# Substitutions in a nanobody designed against UPF0102 protein F9K33_08970

Target, UPF0102 protein F9K33_08970 (bacterial, possibly a single domain): MPSKSKTVGNRGESLAEEFLRKKNYEILAKQYRFRNGEIDIVAKTGTILVFVEVKTADLTYVSESPFGEPETWLTVTKQKFLRKSAEHYLWKNKIGEMDCRFDLIAVRIYSDHEEINHIENAFWM

Starting nanobody: DVQLVESGGGLVQPGGSLRLSCAASESIADIYLMAWYRQGPGEQRELVAVIFDDGSTDYADSVKGRFTISRDNAKNMVYLLMSNLRPEDTAVYYCNRMLGGPWGQGTQVTVSS

Modelled complex:
Amino acid sequence: MPSKSKTVGNRGESLAEEFLRKKNYEILAKQYRFRNGEIDIVAKTGTILVFVEVKTADLTYVSESPFGEPETWLTVTKQKFLRKSAEHYLWKNKIGEMDCRFDLIAVRIYSDHEEINHIENAFWM
Amino acid sequence: DVQLVESGGGLVQPGGSLRLSCAASESIADIYLMAWYRQGPGEQRELVAVIFDDGSTDYADSVKGRFTISRDNAKNMVYLLMSNLRPEDTAVYYCNRMLGGPWGQGTQVTVSS
């Protein structure tokens, strides 16, 4: 379970990164950590800086997630940490005026395919 | 969004001092980073000073040792104490949060002999 769960999460993040690149997003950072928060992917589309959280459900042996839909797994507390991590990223990289948003990518891994749901502006500060 | 009103600017001679104030319309206690920026004539807005939620600070090299940023979360205020002012410090000064909303009107600081 623990090593399998980490492997599934890493797979989900790789799928999300590939998905974003196919949508012509530029990947700027991965697994950006600050204090108690981690931003899975920092990306750019046009003039917008996008902070991405990836939630992965392993559905290889079940027809639906026993933990609910991955789109619902981002708690208010996690959102707070993500916002602080994003502010730290902006400071550290000397980014002044730039439009920002927070996105969620839900990845579902089945035995024979994967499904990706990209939710733009999934939460605010 | 948090509304921010800058004040305390004015005309001052080189070597003088000013204290700028930034009044926030709502609590800033949970805001990780508050900042002062400035924009000189025909220039891009530049970051001048930052203050973090733990009270630590950082400054642009051009103002280090001369400017001091502080925050008073109980009063929802951010301050910029400017000392040993130079003509190059002439600008409109703005406060904002790093992941912030629209800019205020700012406060003009003019340093002239």
């Amino acid at each position: 379970m623990p090593s399998k769960s980490k492997t599934v999460g890493n797979r989900g993040e790789s799928l999300a990164e590939e998905f974003l690149r196919k949508k012509n997003y530029e990947i700027l950072a991965k697994q950006y950590r600050f204090r108690n928060g981690e931003i899975d992917i920092v990306a750019k589309t046009g003039t917008i800086l996008v902070f991405v959280e990836v939630k992965t459900a392993d559905l290889t042996y079940v027809s639906e997630s026993p933990f609910g839909e991955p789109e619902t797994w981002l708690t208010v507390t996690k959102q707070k940490f993500l916002r602080k991590s994003a502010e730290h990223y902006l400071w550290k990289n000397k980014i002044g005026e730039m439009d920002c948003r927070f996105d969620l990518i839900a990845v579902r891994i089945y035995s024979d395919h994967e499904e990706i749901n990209h939710i733009e502006n999934a939460f605010w500060m | 969004d948090v509304q921010l009103v800058e004040s305390g600017g004015g005309l001052v001679q080189p070597g003088g001092s000013l204290r700028l104030s930034c009044a926030a319309s709502e609590s800033i206690a949970d805001i990780y980073l508050m900042a002062w920026y400035r924009q000189g004539p025909g220039e891009q807005r530049e970051l001048v000073a930052v203050i973090f939620d733990d009270g630590s600070t950082d400054y642009a090299d051009s103002v280090k040792g001369r400017f001091t940023i502080s925050r008073d979360n109980a009063k929802n205020m951010v301050y910029l104490l400017m000392s040993n002012l130079r003509p190059e410090d002439t600008a409109v000064y703005y406060c904002n949060r790093m992941l912030g909303g629209p800019w205020g009107q700012g406060t003009q600081v003019t340093v002239s002999s």

The site centred on a target helix carrying Lys84, Glu87, His88, Leu90 and Trp91, with Phe34, Arg35, Glu97 and Cys100 nearby. Both chains are numbered sequentially, without antibody numbering conventions. Below, substituted residues are the binder's and their contact partners are the target's. All structures and binding effects were computed, and none was measured.

## Asp30 to Lys, Asp53 to Asn and Asp58 to Lys

Asp30 in CDR1 grazed Lys84. In CDR2, Asp53 formed salt bridges with Arg35 and Lys84, and Asp58 lay against Trp91. With all three replaced, the binder was predicted to bind less readily than the starting design. No reliable pose emerged. Removing negative charge near two basic target residues may have been responsible.

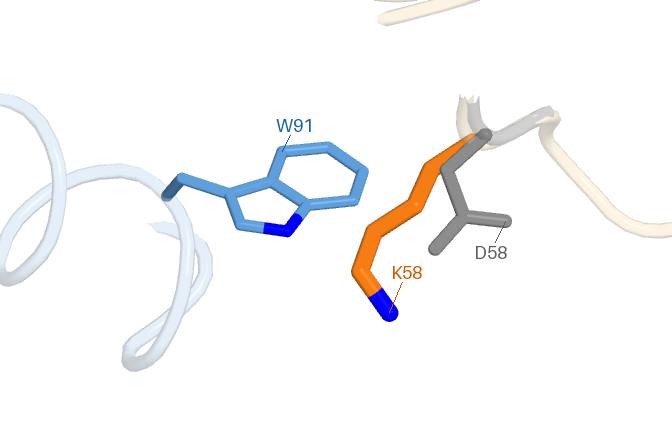
Asp58 to Lys beside target Trp91, overlaid on the earlier pose, with the old side chain gray, the new one orange and target residues blue. Throughout, dashed lines are the polar contacts of just the one model drawn; the description keeps to bonds found in a majority of the models.

## Asp30 to Pro and Leu33 to Phe

Asp30 lay at the edge of the interface, while Leu33, also in CDR1, packed against Trp91. This variant was predicted to be worse than the starting design and could not be placed reliably. Proline may have constrained the loop, or the phenyl ring may have crowded the helix.

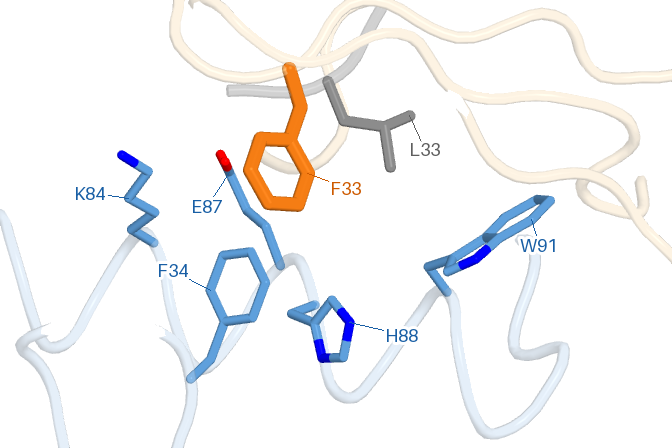
Leu33 to Phe near target Glu87, His88 and Trp91.

## Asp58 to Gln

Asp58 rested against Trp91. The glutamine variant, modelled in complex with the target, appeared to be a stronger binder and became the best design so far. Gln58 kept that contact, while binder Asp1 reached target Trp124 and binder Asp30 formed a salt bridge with target Lys80. A neutral amide probably suited the indole ring better than a carboxylate, which is costly to shield from water.

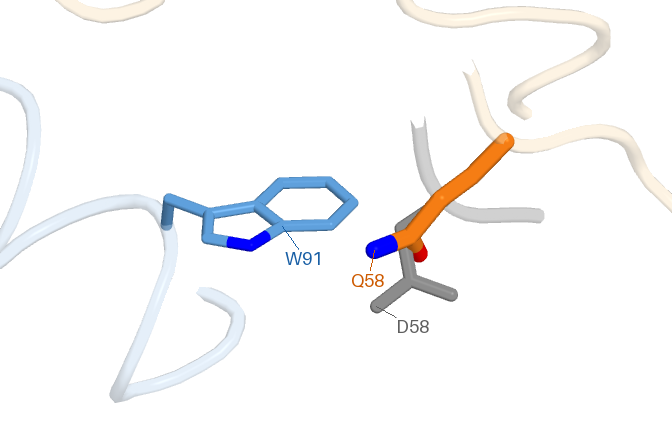
Asp58 to Gln beside target Trp91.

## Tyr32 to Leu and Leu99 to Met

Tyr32 in CDR1 touched Phe34, Arg35, Lys84, Glu87 and His88. Leu99 in CDR3 contacted Arg83, Ala86, Glu87, Leu90, Cys100 and Met125. The substitutions made predicted binding stronger, and both were carried forward.

Leu32 kept the tyrosine's partners except Arg35, and Met99 kept the leucine's except Arg83. The backbone of binder Leu33 gained a hydrogen bond to Glu87, and binder Asp54 a salt bridge with Arg35. Flexible methionine may have fitted its largely nonpolar pocket better, although neither substitution was tested alone.

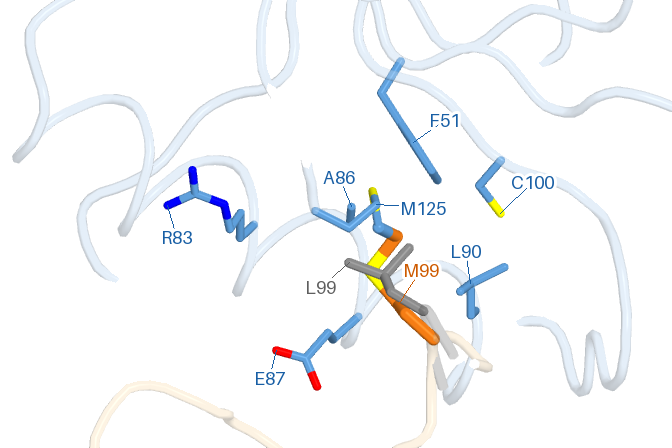
Leu99 to Met among target Ala86, Glu87, Leu90, Cys100 and Met125.

## Ile31 to Lys and Leu32 to His

In CDR1, Ile31 only brushed Glu87, whereas Leu32 packed against Phe34, Lys84, Glu87 and His88. Engagement with the target was predicted to be severely impaired, and no dependable pose was found. The added lysine may have been repelled by target Arg83 and Lys84, or histidine may have been too polar for the patch.

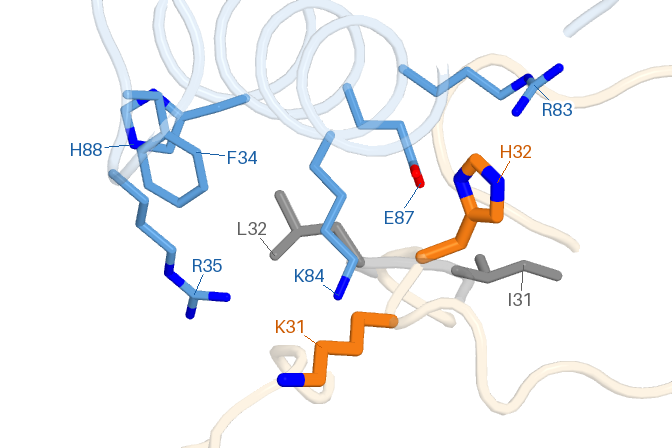
Ile31 to Lys and Leu32 to His, overlaid on the earlier pose, near target Phe34, Arg83, Lys84, Glu87 and His88.

## Leu32 to Tyr, Phe52 to Ala and Met98 to Arg

Leu32 lay between Phe34 and the target helix. Phe52 in CDR2 and Met98 in CDR3 both touched Trp91. Here the substitutions greatly raised predicted binding, giving a new best design so far.

Tyr32 regained Arg35, and Ala52 still touched Trp91. Arg98 packed against Glu87 and Leu90 and hydrogen-bonded to the backbone of Ile95 and Gly96. Binder Ser56 now met Trp91, and Gln58 hydrogen-bonded to that residue's backbone, although salt bridges from Asp53 to Lys84 and Asp54 to Arg35 were lost. The small alanine may have let CDR2 settle closer while arginine secured the target loop, but their contributions were not separated.

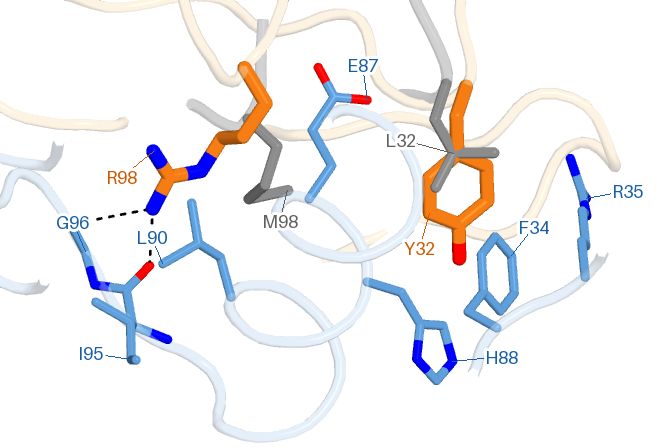
Leu32 to Tyr and Met98 to Arg with target Phe34, Arg35, Glu87, Leu90, Ile95 and Gly96.

## Asp53 to Ser, Arg98 to Gly and Met99 to Leu

Asp53 paired with Arg35, Arg98 held the backbone of Ile95 and Gly96, and Met99 reached Phe51 in its pocket. The variant was predicted to bind far less readily and had no reliable pose. Losing both the salt bridge and the arginine's hydrogen bonds probably removed two separate anchors.

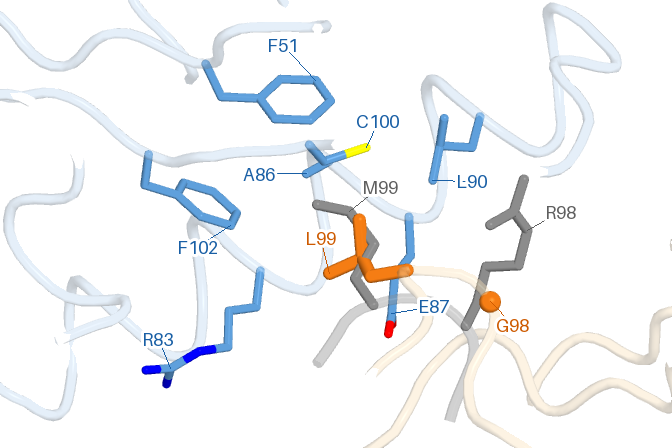
Arg98 to Gly and Met99 to Leu near target Phe51, Glu87, Leu90 and Cys100.

## Ser56 to Arg and Thr57 to Arg

In CDR2, Ser56 touched Trp91 and Thr57 only grazed it. The variant was predicted to be about equivalent to the best design so far and was not kept. Each arginine reproduced its predecessor's contact, suggesting that the added length and charge extended into solvent.

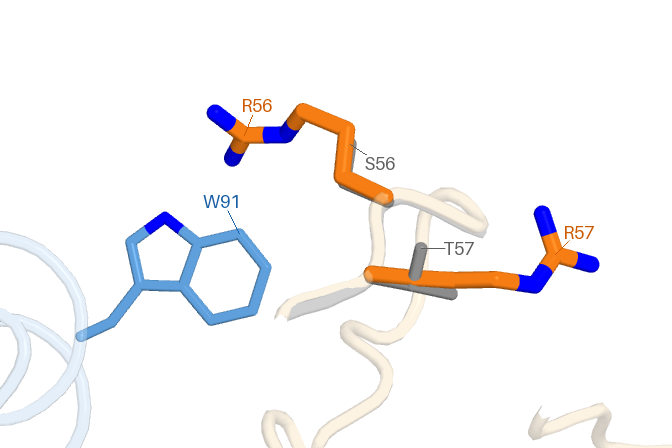
Ser56 to Arg and Thr57 to Arg beside target Trp91.

## Asp53 to Ser and Met99 to Leu

Asp53 formed a salt bridge with Arg35, and Met99 packed against Phe51, Ala86, Glu87, Leu90 and Cys100. The modelled variant appeared to be a weaker binder. Ser53 made no lasting contact, and binder Tyr32 lost Arg35 and Lys84. Leu99 gained Met125 and a backbone hydrogen bond to Arg83 but missed Phe51. The lost salt bridge may have loosened the neighbouring tyrosine.

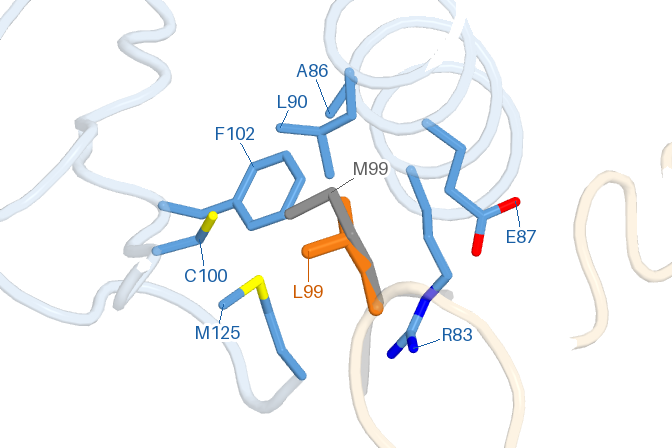
Met99 to Leu among target Arg83, Glu87, Leu90, Cys100 and Met125.

## Leu33 to Val, Ser56 to Gly and Gly100 to Ala

Leu33 packed against Glu87 and Trp91, with a backbone hydrogen bond to Glu87. Ser56 touched Trp91, and Gly100 in CDR3 brushed Trp124. The substitutions made predicted binding much weaker. Val33 and Gly56 scarcely reached their partners, and Ala100 only grazed Met125. Binder Arg98 lost its packing against Glu87, and Met99 its hydrogen bond to it. The shorter side chains probably left the helix poorly covered.

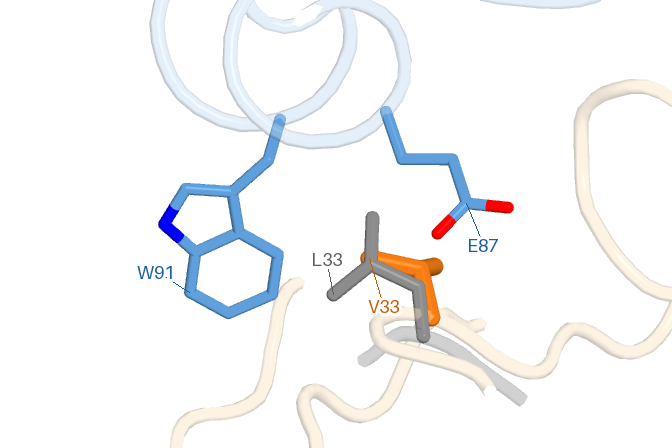
Leu33 to Val beside target Glu87 and Trp91.

## Leu33 to Ile and Met99 to Leu

Leu33 spanned Glu87 and Trp91, and Met99 extended to Phe51. With both replaced, engagement was predicted to be impaired. Ile33 kept its packing but lost the backbone hydrogen bond to Glu87, and Leu99 again missed Phe51. Shape apparently mattered even among similarly sized nonpolar side chains.

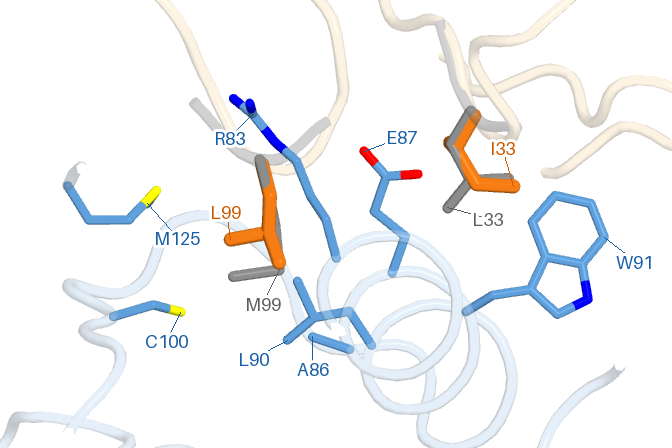
Leu33 to Ile and Met99 to Leu near target Glu87, Leu90, Trp91 and Cys100.

## Ser56 to Asn

Ser56 lay against Trp91. Here asparagine kept predicted binding about steady and was not adopted. It made the same contact, consistent with a partly exposed position that accepted polar side chains of different sizes.

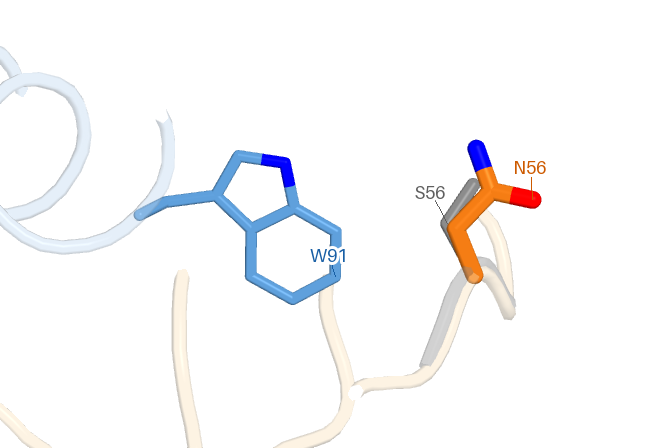
Ser56 to Asn beside target Trp91.

## Ala52 to Pro and Arg97 to Tyr

Ala52 touched Trp91. Arg97 in CDR3 formed a salt bridge with Glu87 and packed against the like-charged Arg83. The variant was predicted to bind far less readily, and its pose was uncertain. Tyrosine could not supply the salt bridge, and proline may have distorted CDR2.

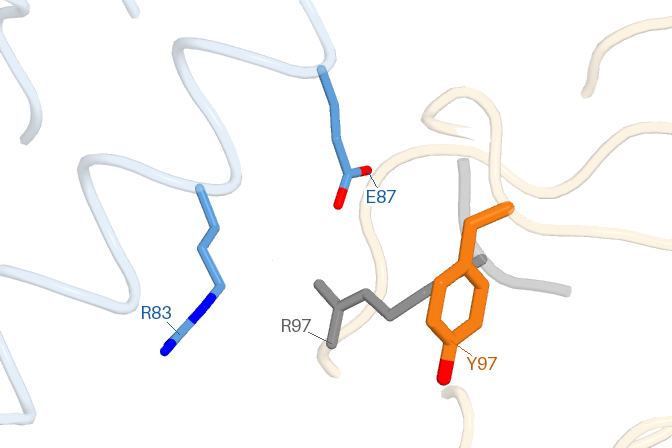
Arg97 to Tyr near target Arg83 and Glu87.

## Asp30 to Trp and Leu33 to Ser

Asp30 now formed a salt bridge with Lys84, and Leu33 covered Glu87 and Trp91. The variant was predicted to be worse than the best design so far. Trp30 made only a backbone hydrogen bond to Lys84, and Ser33 hardly reached Glu87. Binder Tyr32 picked up Trp91, which apparently did not compensate for the lost charge pair and leucine packing.

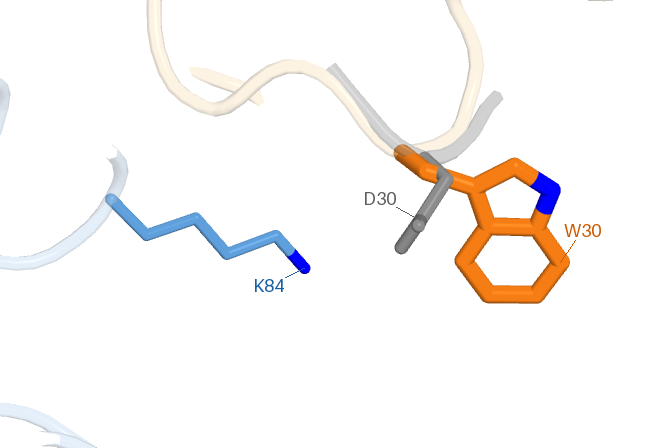
Asp30 to Trp beside target Lys84.

## Asp53 to Ser

Asp53 paired with Arg35. With serine as the only substitution, the modelled variant appeared to be a much weaker binder. Ser53 only grazed Arg35, binder Tyr32 lost Arg35 and Lys84, and binder Arg98 lost Glu87. The salt bridge therefore seemed to support packing beyond its own position. The contacts did not clearly explain why the loss had been milder alongside Met99 to Leu.

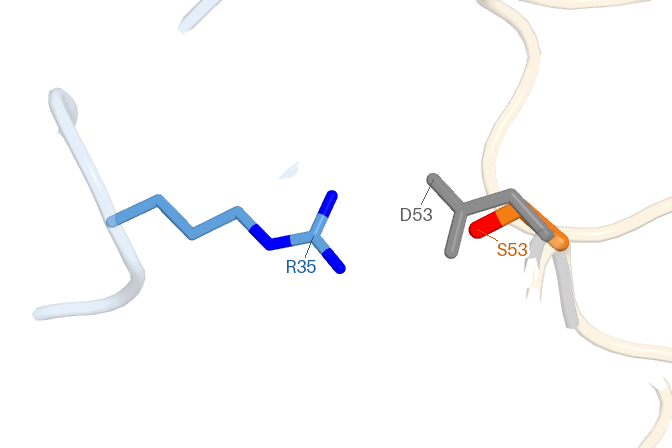
Asp53 to Ser beside target Arg35.

## Leu33 to Phe, Asp53 to Ser and Arg97 to Thr

Leu33 packed against the helix, while Asp53 and Arg97 formed salt bridges with Arg35 and Glu87, respectively. The substitutions made predicted binding much weaker, leaving no reliable pose. Ser53 had been damaging alone, so the effects of the other two remained unclear.

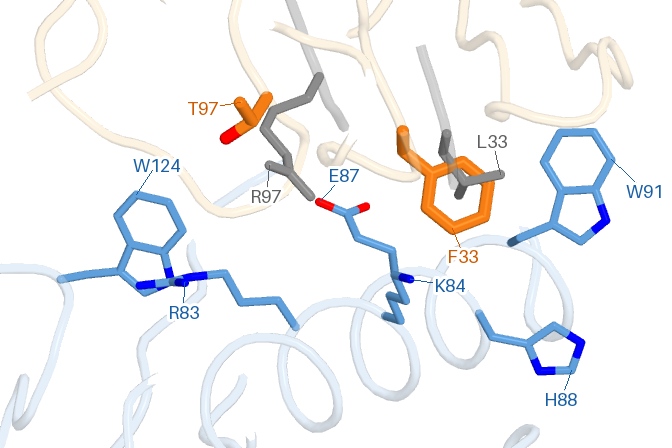
Leu33 to Phe and Arg97 to Thr near target Arg83, Glu87, His88 and Trp91.

## Final design and preferences of the target

The best design overall carried Phe52 to Ala, Asp58 to Gln, Met98 to Arg and Leu99 to Met. It had a confidently modelled interface and was predicted to bind far better than the starting nanobody.

Final sequence: DVQLVESGGGLVQPGGSLRLSCAASESIADIYLMAWYRQGPGEQRELVAVIADDGSTQYADSVKGRFTISRDNAKNMVYLLMSNLRPEDTAVYYCNRRMGGPWGQGTQVTVSS

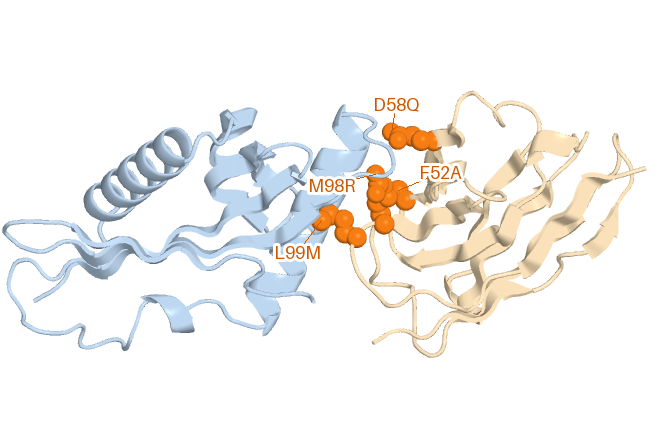
The final complex, with the target pale blue, the binder pale orange and side chains that differ from the start as orange spheres.

The predictions favored matched charges, with binder Asp53 facing target Arg35, Asp30 facing Lys84, and Arg97 facing Glu87. Around target Trp91, they favored leucine at binder position 33, a small residue at 52 and neutral glutamine at 58, while 56 and 57 tolerated long polar side chains. Binder Tyr32 covered target Phe34 and the adjacent helix, Arg98 hydrogen-bonded to the target loop, and Met99 reached target Phe51.

The predictions disfavored removing the salt bridges, resizing or reshaping binder Leu33, and placing lysine or proline at the loop positions tried. Only the preferences for Asp53 and Gln58 rested on single substitutions, so the others were less certain.